A tyrosine on one strand of the target, a DUF2249 domain-containing protein from Actinomycetes, offers its ring to an approaching nanobody. Nearby, a helix presents nonpolar side chains, and loops supply acidic ones. All structures and outcomes described here are a model's predictions, plausible but never measured.

Target sequence: MKSQLPLNETPTQPHAGACGCHSQQAELPTLDARAIVPRLRHAAILGALESLTPGEAMGLIAPHNPVPLLQQIGDKYGDGVEVSYLSEDPWTLKFTRV

Starting nanobody, numbered sequentially along its chain: QWQLVESGGGLVQAGGSLRLSCTASGFTFSEAMMGWYRQTAGNEREWVAFILSKSIISYADSVKGRFTISRDNAKNTVYLQMNSLKPEDTAVYYCAATLISDPEYRHWGQGTPVTVSS

This is the structural model for those sequences.
């Protein structure tokens, strides 16, 4: 089965062009876990997540549905991190510190 | 071997409520991430909600505040309480299970149709 999590439409923020600088509305810093050796993967992801302040978000691309990682996030942060699936091929998630 | 059986779907007027249930067997339910997905004709399945533990529960933006996922591990059952239903919630709703120990395999139920009339 081809499963792809639909992204909810969000209001488009204005892209006011300022002096050649581009305001990128969909800039989500994203960590590609497929490029990290498995032994370091969870520590790298948790370290990145810890670097965020409340309201900030990051993306994660993973080789598999990262259910064990989600358990670790729950153990560490409780409900202080929101998780959303953005895509399943490749597995792509969004984590938001709340 | 694995069985997921959804129930509780049906026809409801906009603004109404439904409670879906999914009873599971054939695996260790307490070690599974349980989720609900929905699918409209001609579209891909859409993630709606998942629950892994009391502290890891999440919802798609389109249903936040209206839907609540919960689980009863003693009954091997996951629930989706759907309130303030809208016509765009019309879909076939599927229960899904993924074991923490074997996360590459997601098992699906057969689906329960929900129709929200305006």
């Amino acid at each position: 089965m081809k499963s792809q999590l639909p992204l909810n439409e969000t209001p488009t923020q204005p892209h006011a062009g300022a002096c050649g600088c581009h305001s990128q509305q969909a800039e989500l810093p994203t960590l590609d876990a497929r490029a990290i050796v498995p032994r370091l993967r969870h520590a790298a992801i948790l370290g990145a997540l810890e670097s965020l302040t409340p309201g900030e978000a990051m993306g994660l691309i993973a080789p598999h549905n990262p259910v064990p990682l989600l358990q670790q996030i729950g153990d560490k942060y409780g409900d202080g991190v929101e998780v959303s699936y953005l895509s399943e091929d490749p597995w792509t998630l969004k984590f938001t510190r709340v | 071997q694995w069985q997921l059986v959804e129930s509780g779907g049906g026809l409801v007027q906009a603004g109404g409520s439904l409670r879906l249930s999914c009873t599971a067997s054939g695996f260790t339910f307490s070690e599974a991430m349980m989720g609900w997905y929905r699918q409209t004709a001609g579209n891909e399945r859409e993630w709606v909600a998942f629950i892994l533990s009391k502290s890891i529960i999440s919802y798609a933006d389109s249903v936040k505040g209206r839907f609540t996922i919960s689980r009863d591990n003693a009954k091997n059952t996951v629930y989706l309480q759907m309130n303030s239903l809208k016509p765009e919630d019309t879909a076939v709703y599927y229960c899904a299970a993924t074991l923490i120990s074997d996360p590459e395999y997601r098992h699906w139920g057969q689906g329960t149709p929900v129709t929200v009339s305006s």

At the start, that tyrosine, Tyr85, meets the binder's Met33, Trp47 and Phe50. Each variant is built from and compared with the working design, the best one so far.

## Variant 1: L52Q

L52Q leaves the nanobody a much weaker predicted binder. Leu52, in the binder's CDR2 loop, rests against Val67, Leu70 and Gln71 of the target helix. With glutamine, the model finds no reliable placement for the nanobody. A polar amide probably suits this largely nonpolar patch poorly, and leucine stays.

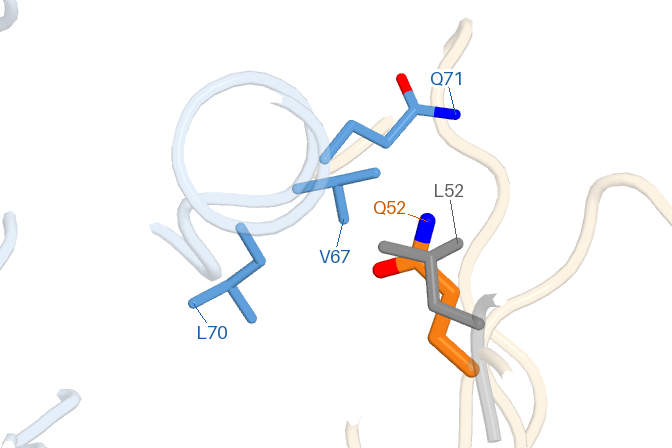
L52Q beside target Val67, Leu70 and Gln71, with the old side chain gray, the new one orange and target residues blue. Here and below, any dashes link polar atoms that lie close in one sampled model; the text goes by what most predictions agree on, which may be fewer bonds.

## Variant 2: E104N

For E104N, the model expects binding to hold. Glu104, in CDR3, lies against target His64 and hydrogen-bonds to it, and asparagine does both as well. The negative charge therefore seems dispensable, but the edit brings no gain and is not kept.

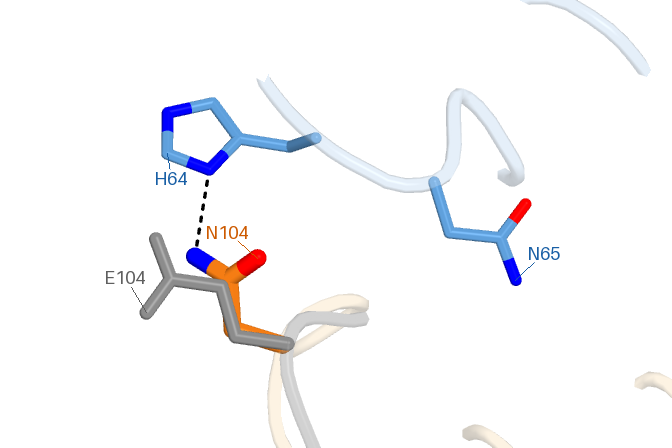
E104N near target His64 and Asn65.

## Variant 3: M33Y/T98P

In this model, M33Y/T98P appears to leave the nanobody far worse at binding the target. Met33 in CDR1 contacts target Val67 and Tyr85, while Thr98 in CDR3 only grazes Asn65 and Val67. The variant has no dependable pose and is set aside. The ring may crowd the interface or proline may distort the loop, and the two cannot be told apart.

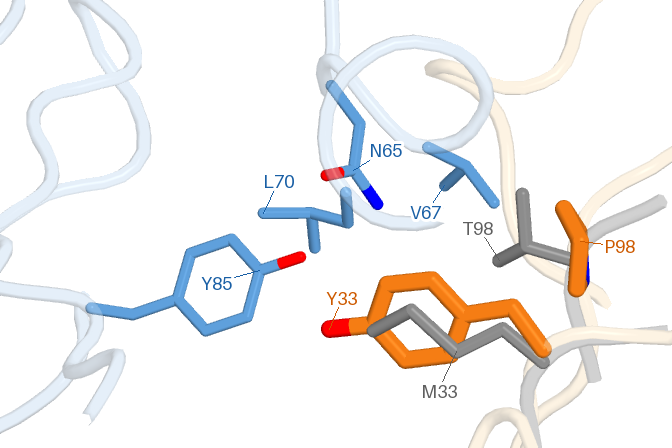
M33Y/T98P laid onto the earlier pose, with target Asn65, Val67, Leu70 and Tyr85.

## Variant 4: R106E

R106E yields a weaker predicted binder. Arg106 in CDR3 forms a salt bridge with target Glu88, and after the charge reversal the model cannot place the nanobody with confidence. Repulsion between the two carboxylates is a likely cause. Arginine is retained.

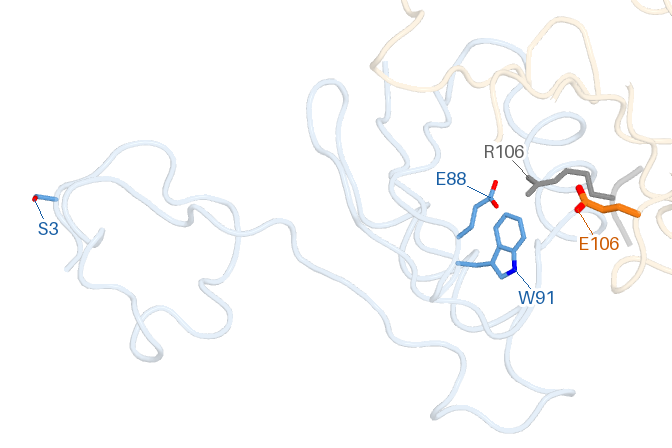
R106E with target Ser3, Glu88 and Trp91.

## Variant 5: M33V/S58E

For M33V/S58E, the model expects binding to fall steeply. The edits replace Met33, which touches target Val67 and Tyr85, and CDR2's Ser58, which hydrogen-bonds to the backbone of target Val83. No convincing complex emerges, and both are dropped. Valine may lack reach, or glutamate may fit badly against the strand, but neither is tested alone.

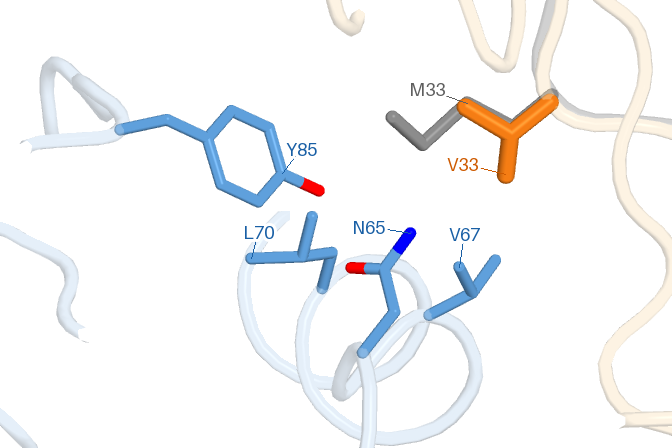
M33V laid onto the earlier pose, with target Asn65, Val67, Leu70 and Tyr85.

## Variant 6: F50Y

In this model, F50Y appears to make the nanobody better at binding. Phe50 in CDR2 makes nonpolar contacts with target Leu70, Val83 and Tyr85. Tyrosine keeps only Tyr85 of these but adds a hydrogen bond to target Glu88, which plausibly explains the gain. Elsewhere, binder Tyr37 settles against Glu88 and binder Ile56 against Leu70, while binder Pro103 leaves Val67. Tyr50 enters the working design.

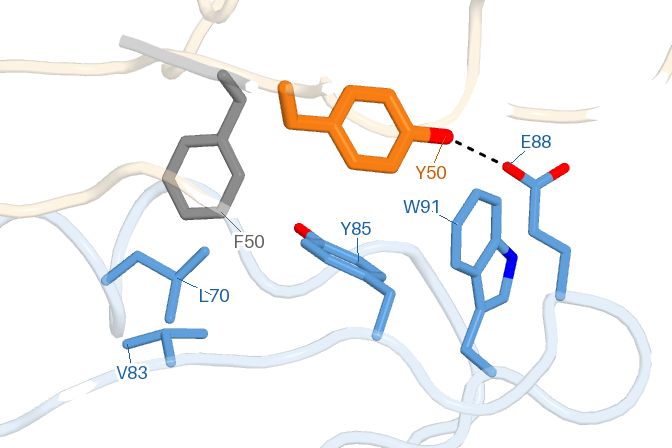
F50Y among target Leu70, Val83, Tyr85, Glu88 and Trp91.

## Variant 7: Y50W

Y50W leaves the nanobody a weaker predicted binder. Tryptophan covers target Leu70 and Tyr85 but lacks tyrosine's hydrogen bond to Glu88, and binder Tyr37 loses its packing against that glutamate. A polar link to Glu88 seems worth more here than a larger ring, and the edit is discarded.

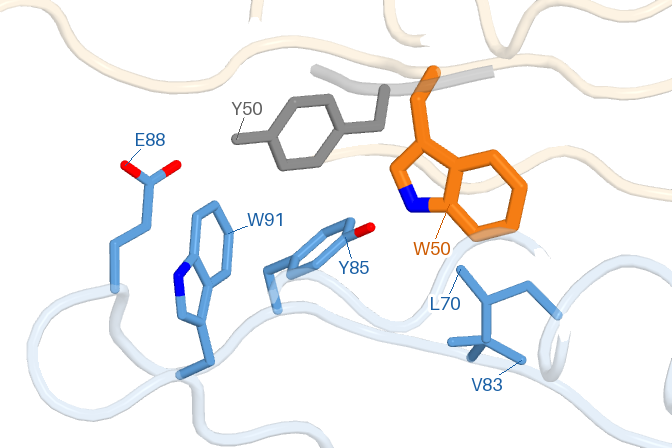
Y50W among target Leu70, Val83, Tyr85, Glu88 and Trp91.

## Variant 8: Y50R

For Y50R, the model expects binding to rise. Arginine preserves the contact with target Tyr85, reaches Trp91, and replaces the hydrogen bond to Glu88 with a salt bridge. Binder Arg106 also comes to touch Trp91. A flat, positive guanidinium group can lie against aromatic rings while pairing with a carboxylate, which probably suits this corner of the site. Arg50 is carried forward.

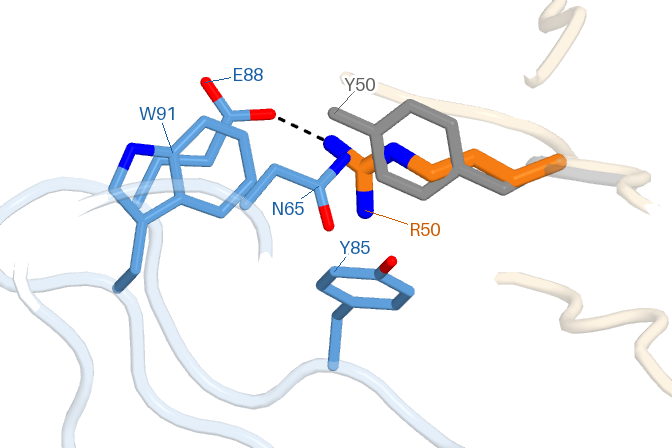
Y50R with target Asn65, Tyr85, Glu88 and Trp91.

## Variant 9: T98Q

In this model, T98Q appears to leave the nanobody no better or worse at binding. Thr98 now rests on target Val67, whereas glutamine lies against Asn65 and hydrogen-bonds to it. One contact seems to be traded for another of similar value, and threonine remains.

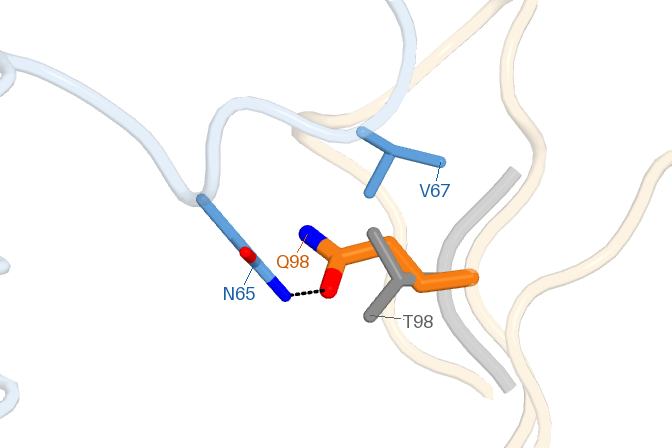
T98Q beside target Asn65 and Val67.

## Variant 10: M33W

M33W gives a far weaker predicted binder. Met33 sits against target Val67 in the working design, and with tryptophan the model settles on no trustworthy arrangement. The rigid indole may not fit a space that accepts a slender, flexible chain. Methionine stays.

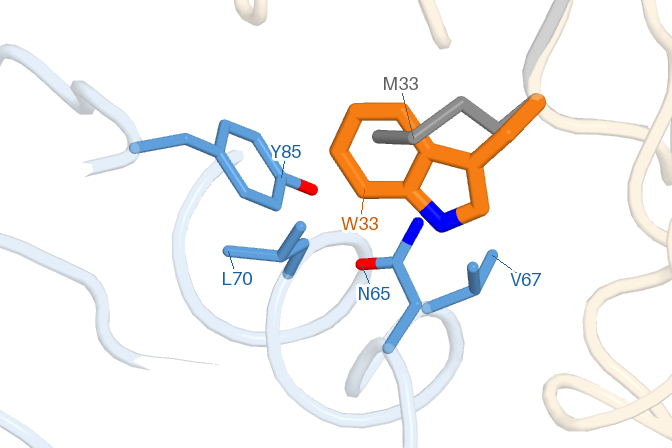
M33W laid onto the earlier pose, with target Asn65, Val67, Leu70 and Tyr85.

## Variant 11: M33L

For M33L, the model expects binding to fall sharply. Leucine still touches target Val67, and binder Ile56 gains target Ile73. However, the binder's Ser58, Thr98 and Arg106 lose their packing against Tyr85, Val67 and Trp91, respectively. Branching may disturb how the surfaces seat together, which suggests that methionine's shape matters as well as its hydrophobicity. The edit is dropped.

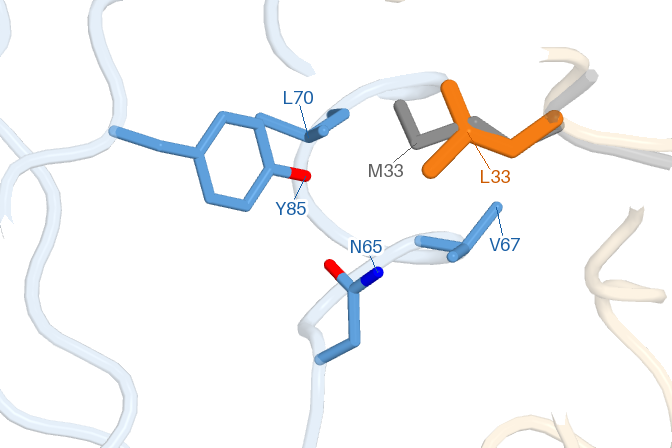
M33L with target Asn65, Val67, Leu70 and Tyr85.

## Variant 12: S58W

In this model, S58W appears to leave the nanobody much worse at binding. Ser58 hydrogen-bonds to the target backbone at Val83 and touches Tyr85. Tryptophan bonds instead to the backbone of Leu70 and contacts Leu70, Gly74 and Val83. The pose shifts, parting binder Trp47 from Tyr85 and binder Leu52 from Val67 and Gln71. Making room for the ring apparently costs more than it returns, so serine is kept.

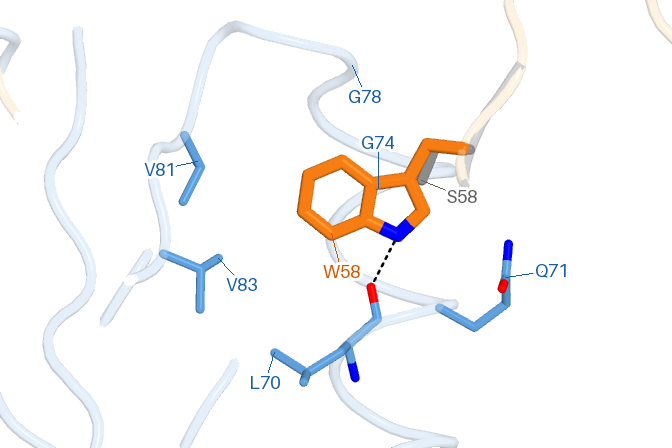
S58W with the old binder laid onto the new pose, near target Leu70, Gln71, Gly74 and Val83.

## Variant 13: R106P

R106P leaves a predicted binder of about equal strength. Arginine's salt bridge to target Glu88 and contact with Trp91 disappear, and proline makes no lasting contact in return. The contacts alone do not explain this tolerance, though binder Arg50 may already satisfy Glu88. The working design keeps Arg106.

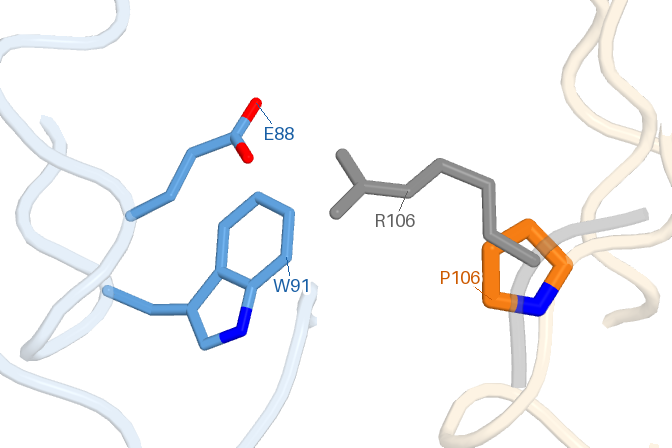
R106P near target Glu88 and Trp91.

## Variant 14: I100V/E104R

For I100V/E104R, the model expects binding to rise. In CDR3, valine meets the same target residues as isoleucine, namely Val67, Pro68 and Gln71, and arginine lies against His64 as glutamate does. These unchanged contacts leave the gain unexplained, and neither edit can take the credit alone. Both join the working design.

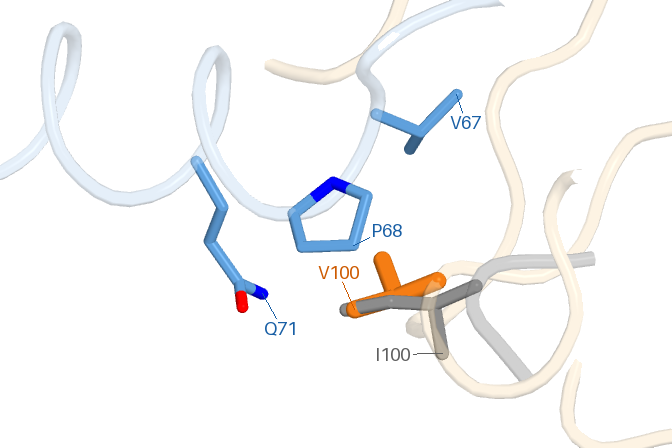
I100V beside target Val67, Pro68 and Gln71.

## Variant 15: L52H/S55Y

In this model, L52H/S55Y appears to make the nanobody worse at binding. His52 hydrogen-bonds to target Gln71 but gives up leucine's contacts with Val67 and Leu70. Further along CDR2, Tyr55 spreads over target Gly74, Gly78 and Asp79 without serine's hydrogen bond to Asp79. Binder Val100 also loses Val67 and Gln71. Poorer coverage of the helix or the missing bond could be responsible, and neither edit is kept.

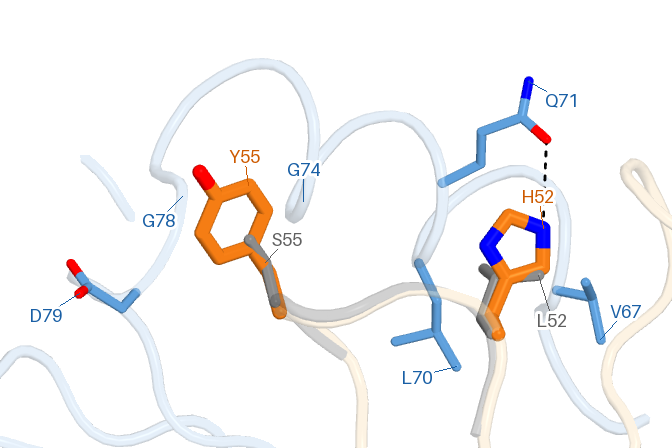
L52H/S55Y with target Val67, Leu70, Gln71, Gly74, Gly78 and Asp79.

## Variant 16: S58D

S58D produces a weaker predicted binder. Aspartate touches target Ser84 and Tyr85, and the backbone hydrogen bond moves from Val83 to Tyr85. Some packing is gained elsewhere, but the binder's Trp47 loses Tyr85, its Arg50 loses Trp91, and its Ser55 no longer bonds to Asp79. A small neutral hydroxyl seems the better match for this strand, and Ser58 stays.

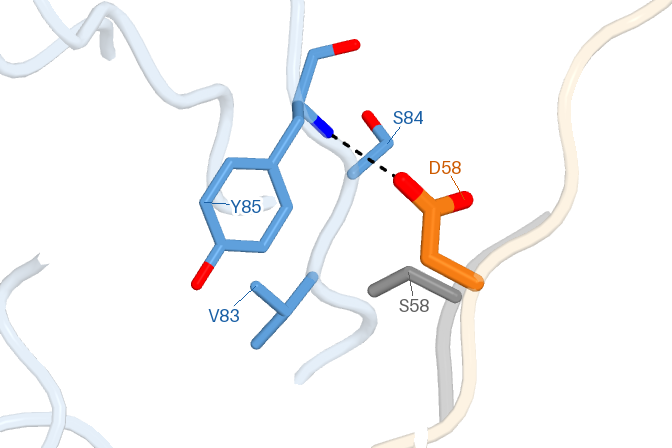
S58D beside target Val83, Ser84 and Tyr85.

## Variant 17: R50F

For R50F, the model expects binding to fall a long way. Restoring phenylalanine recovers contacts with target Leu70 and Val83 and keeps Tyr85, but forfeits Trp91 and the Glu88 salt bridge. Among other changes, binder Ser55 loses its bond to Asp79. The result supports the inference that position 50 serves best when it engages Glu88. Arginine remains.

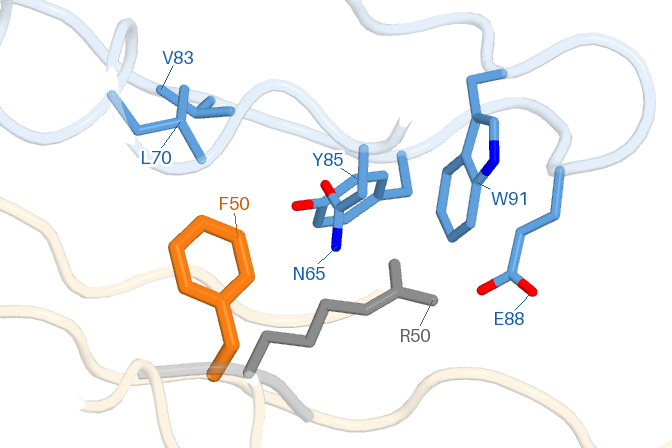
R50F among target Leu70, Val83, Tyr85, Glu88 and Trp91.

## Variant 18: V100T/P103S

In this model, V100T/P103S appears to leave the nanobody worse at binding. Thr100 retains target Pro68 but loses Val67 and Gln71. Pro103 covers target His64, Val67 and Pro68, whereas serine keeps only Val67 and adds a hydrogen bond to the backbone of Asn65. Binder Ser55 also loses its bond to Asp79. Reduced nonpolar contact or a looser CDR3 may be the cause, and the pair is set aside.

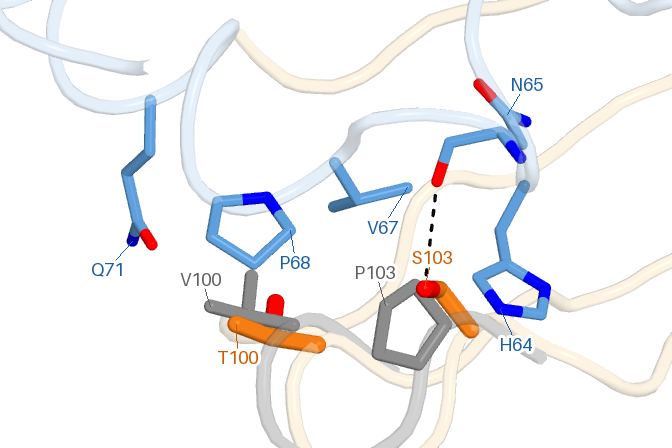
V100T/P103S with target His64, Asn65, Val67, Pro68 and Gln71.

## The final design and what the target favors

The best design overall is variant 14, which carries F50R/I100V/E104R relative to the start. It is predicted to bind far better than the starting nanobody, and its interface is modelled with confidence.

Final sequence: QWQLVESGGGLVQAGGSLRLSCTASGFTFSEAMMGWYRQTAGNEREWVARILSKSIISYADSVKGRFTISRDNAKNTVYLQMNSLKPEDTAVYYCAATLVSDPRYRHWGQGTPVTVSS

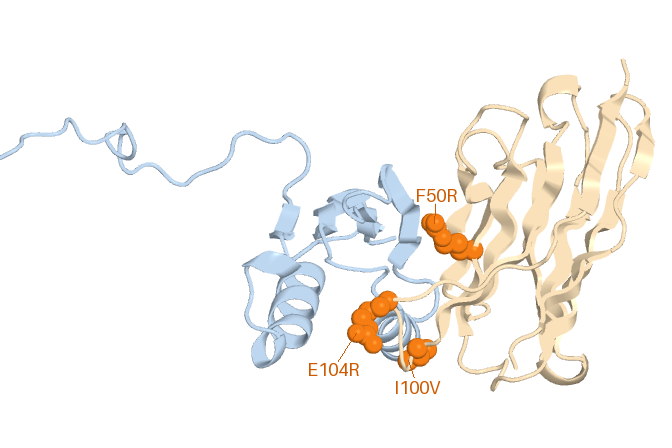
The final complex, with the target pale blue, the binder pale orange and side chains that differ from the start as orange spheres.

The predictions favor a binder that pairs with target Glu88 while lying against Tyr85 and Trp91. Arginine at binder position 50 does this best, accompanied by framework Tyr37 on Glu88 and Trp47 on Tyr85. With Arg50 present, the salt bridge from Arg106 appears dispensable.

On the target helix, around Val67, Pro68 and Leu70, they favor nonpolar side chains of a particular shape: flexible Met33 and aliphatic Leu52, with Val100 and Pro103 supported only by paired edits. Beside the strand they favor small, neutral Ser58, bonded to the Val83 backbone. Binder positions 98 and 104 tolerate the amides tried, and Arg104 is favored in combination with Val100.

The predictions argue against a ring that cannot bond to Glu88 at binder position 50, branched or aromatic residues at 33, polar replacements over the helix, bulk or negative charge at 58, and an acid at 106.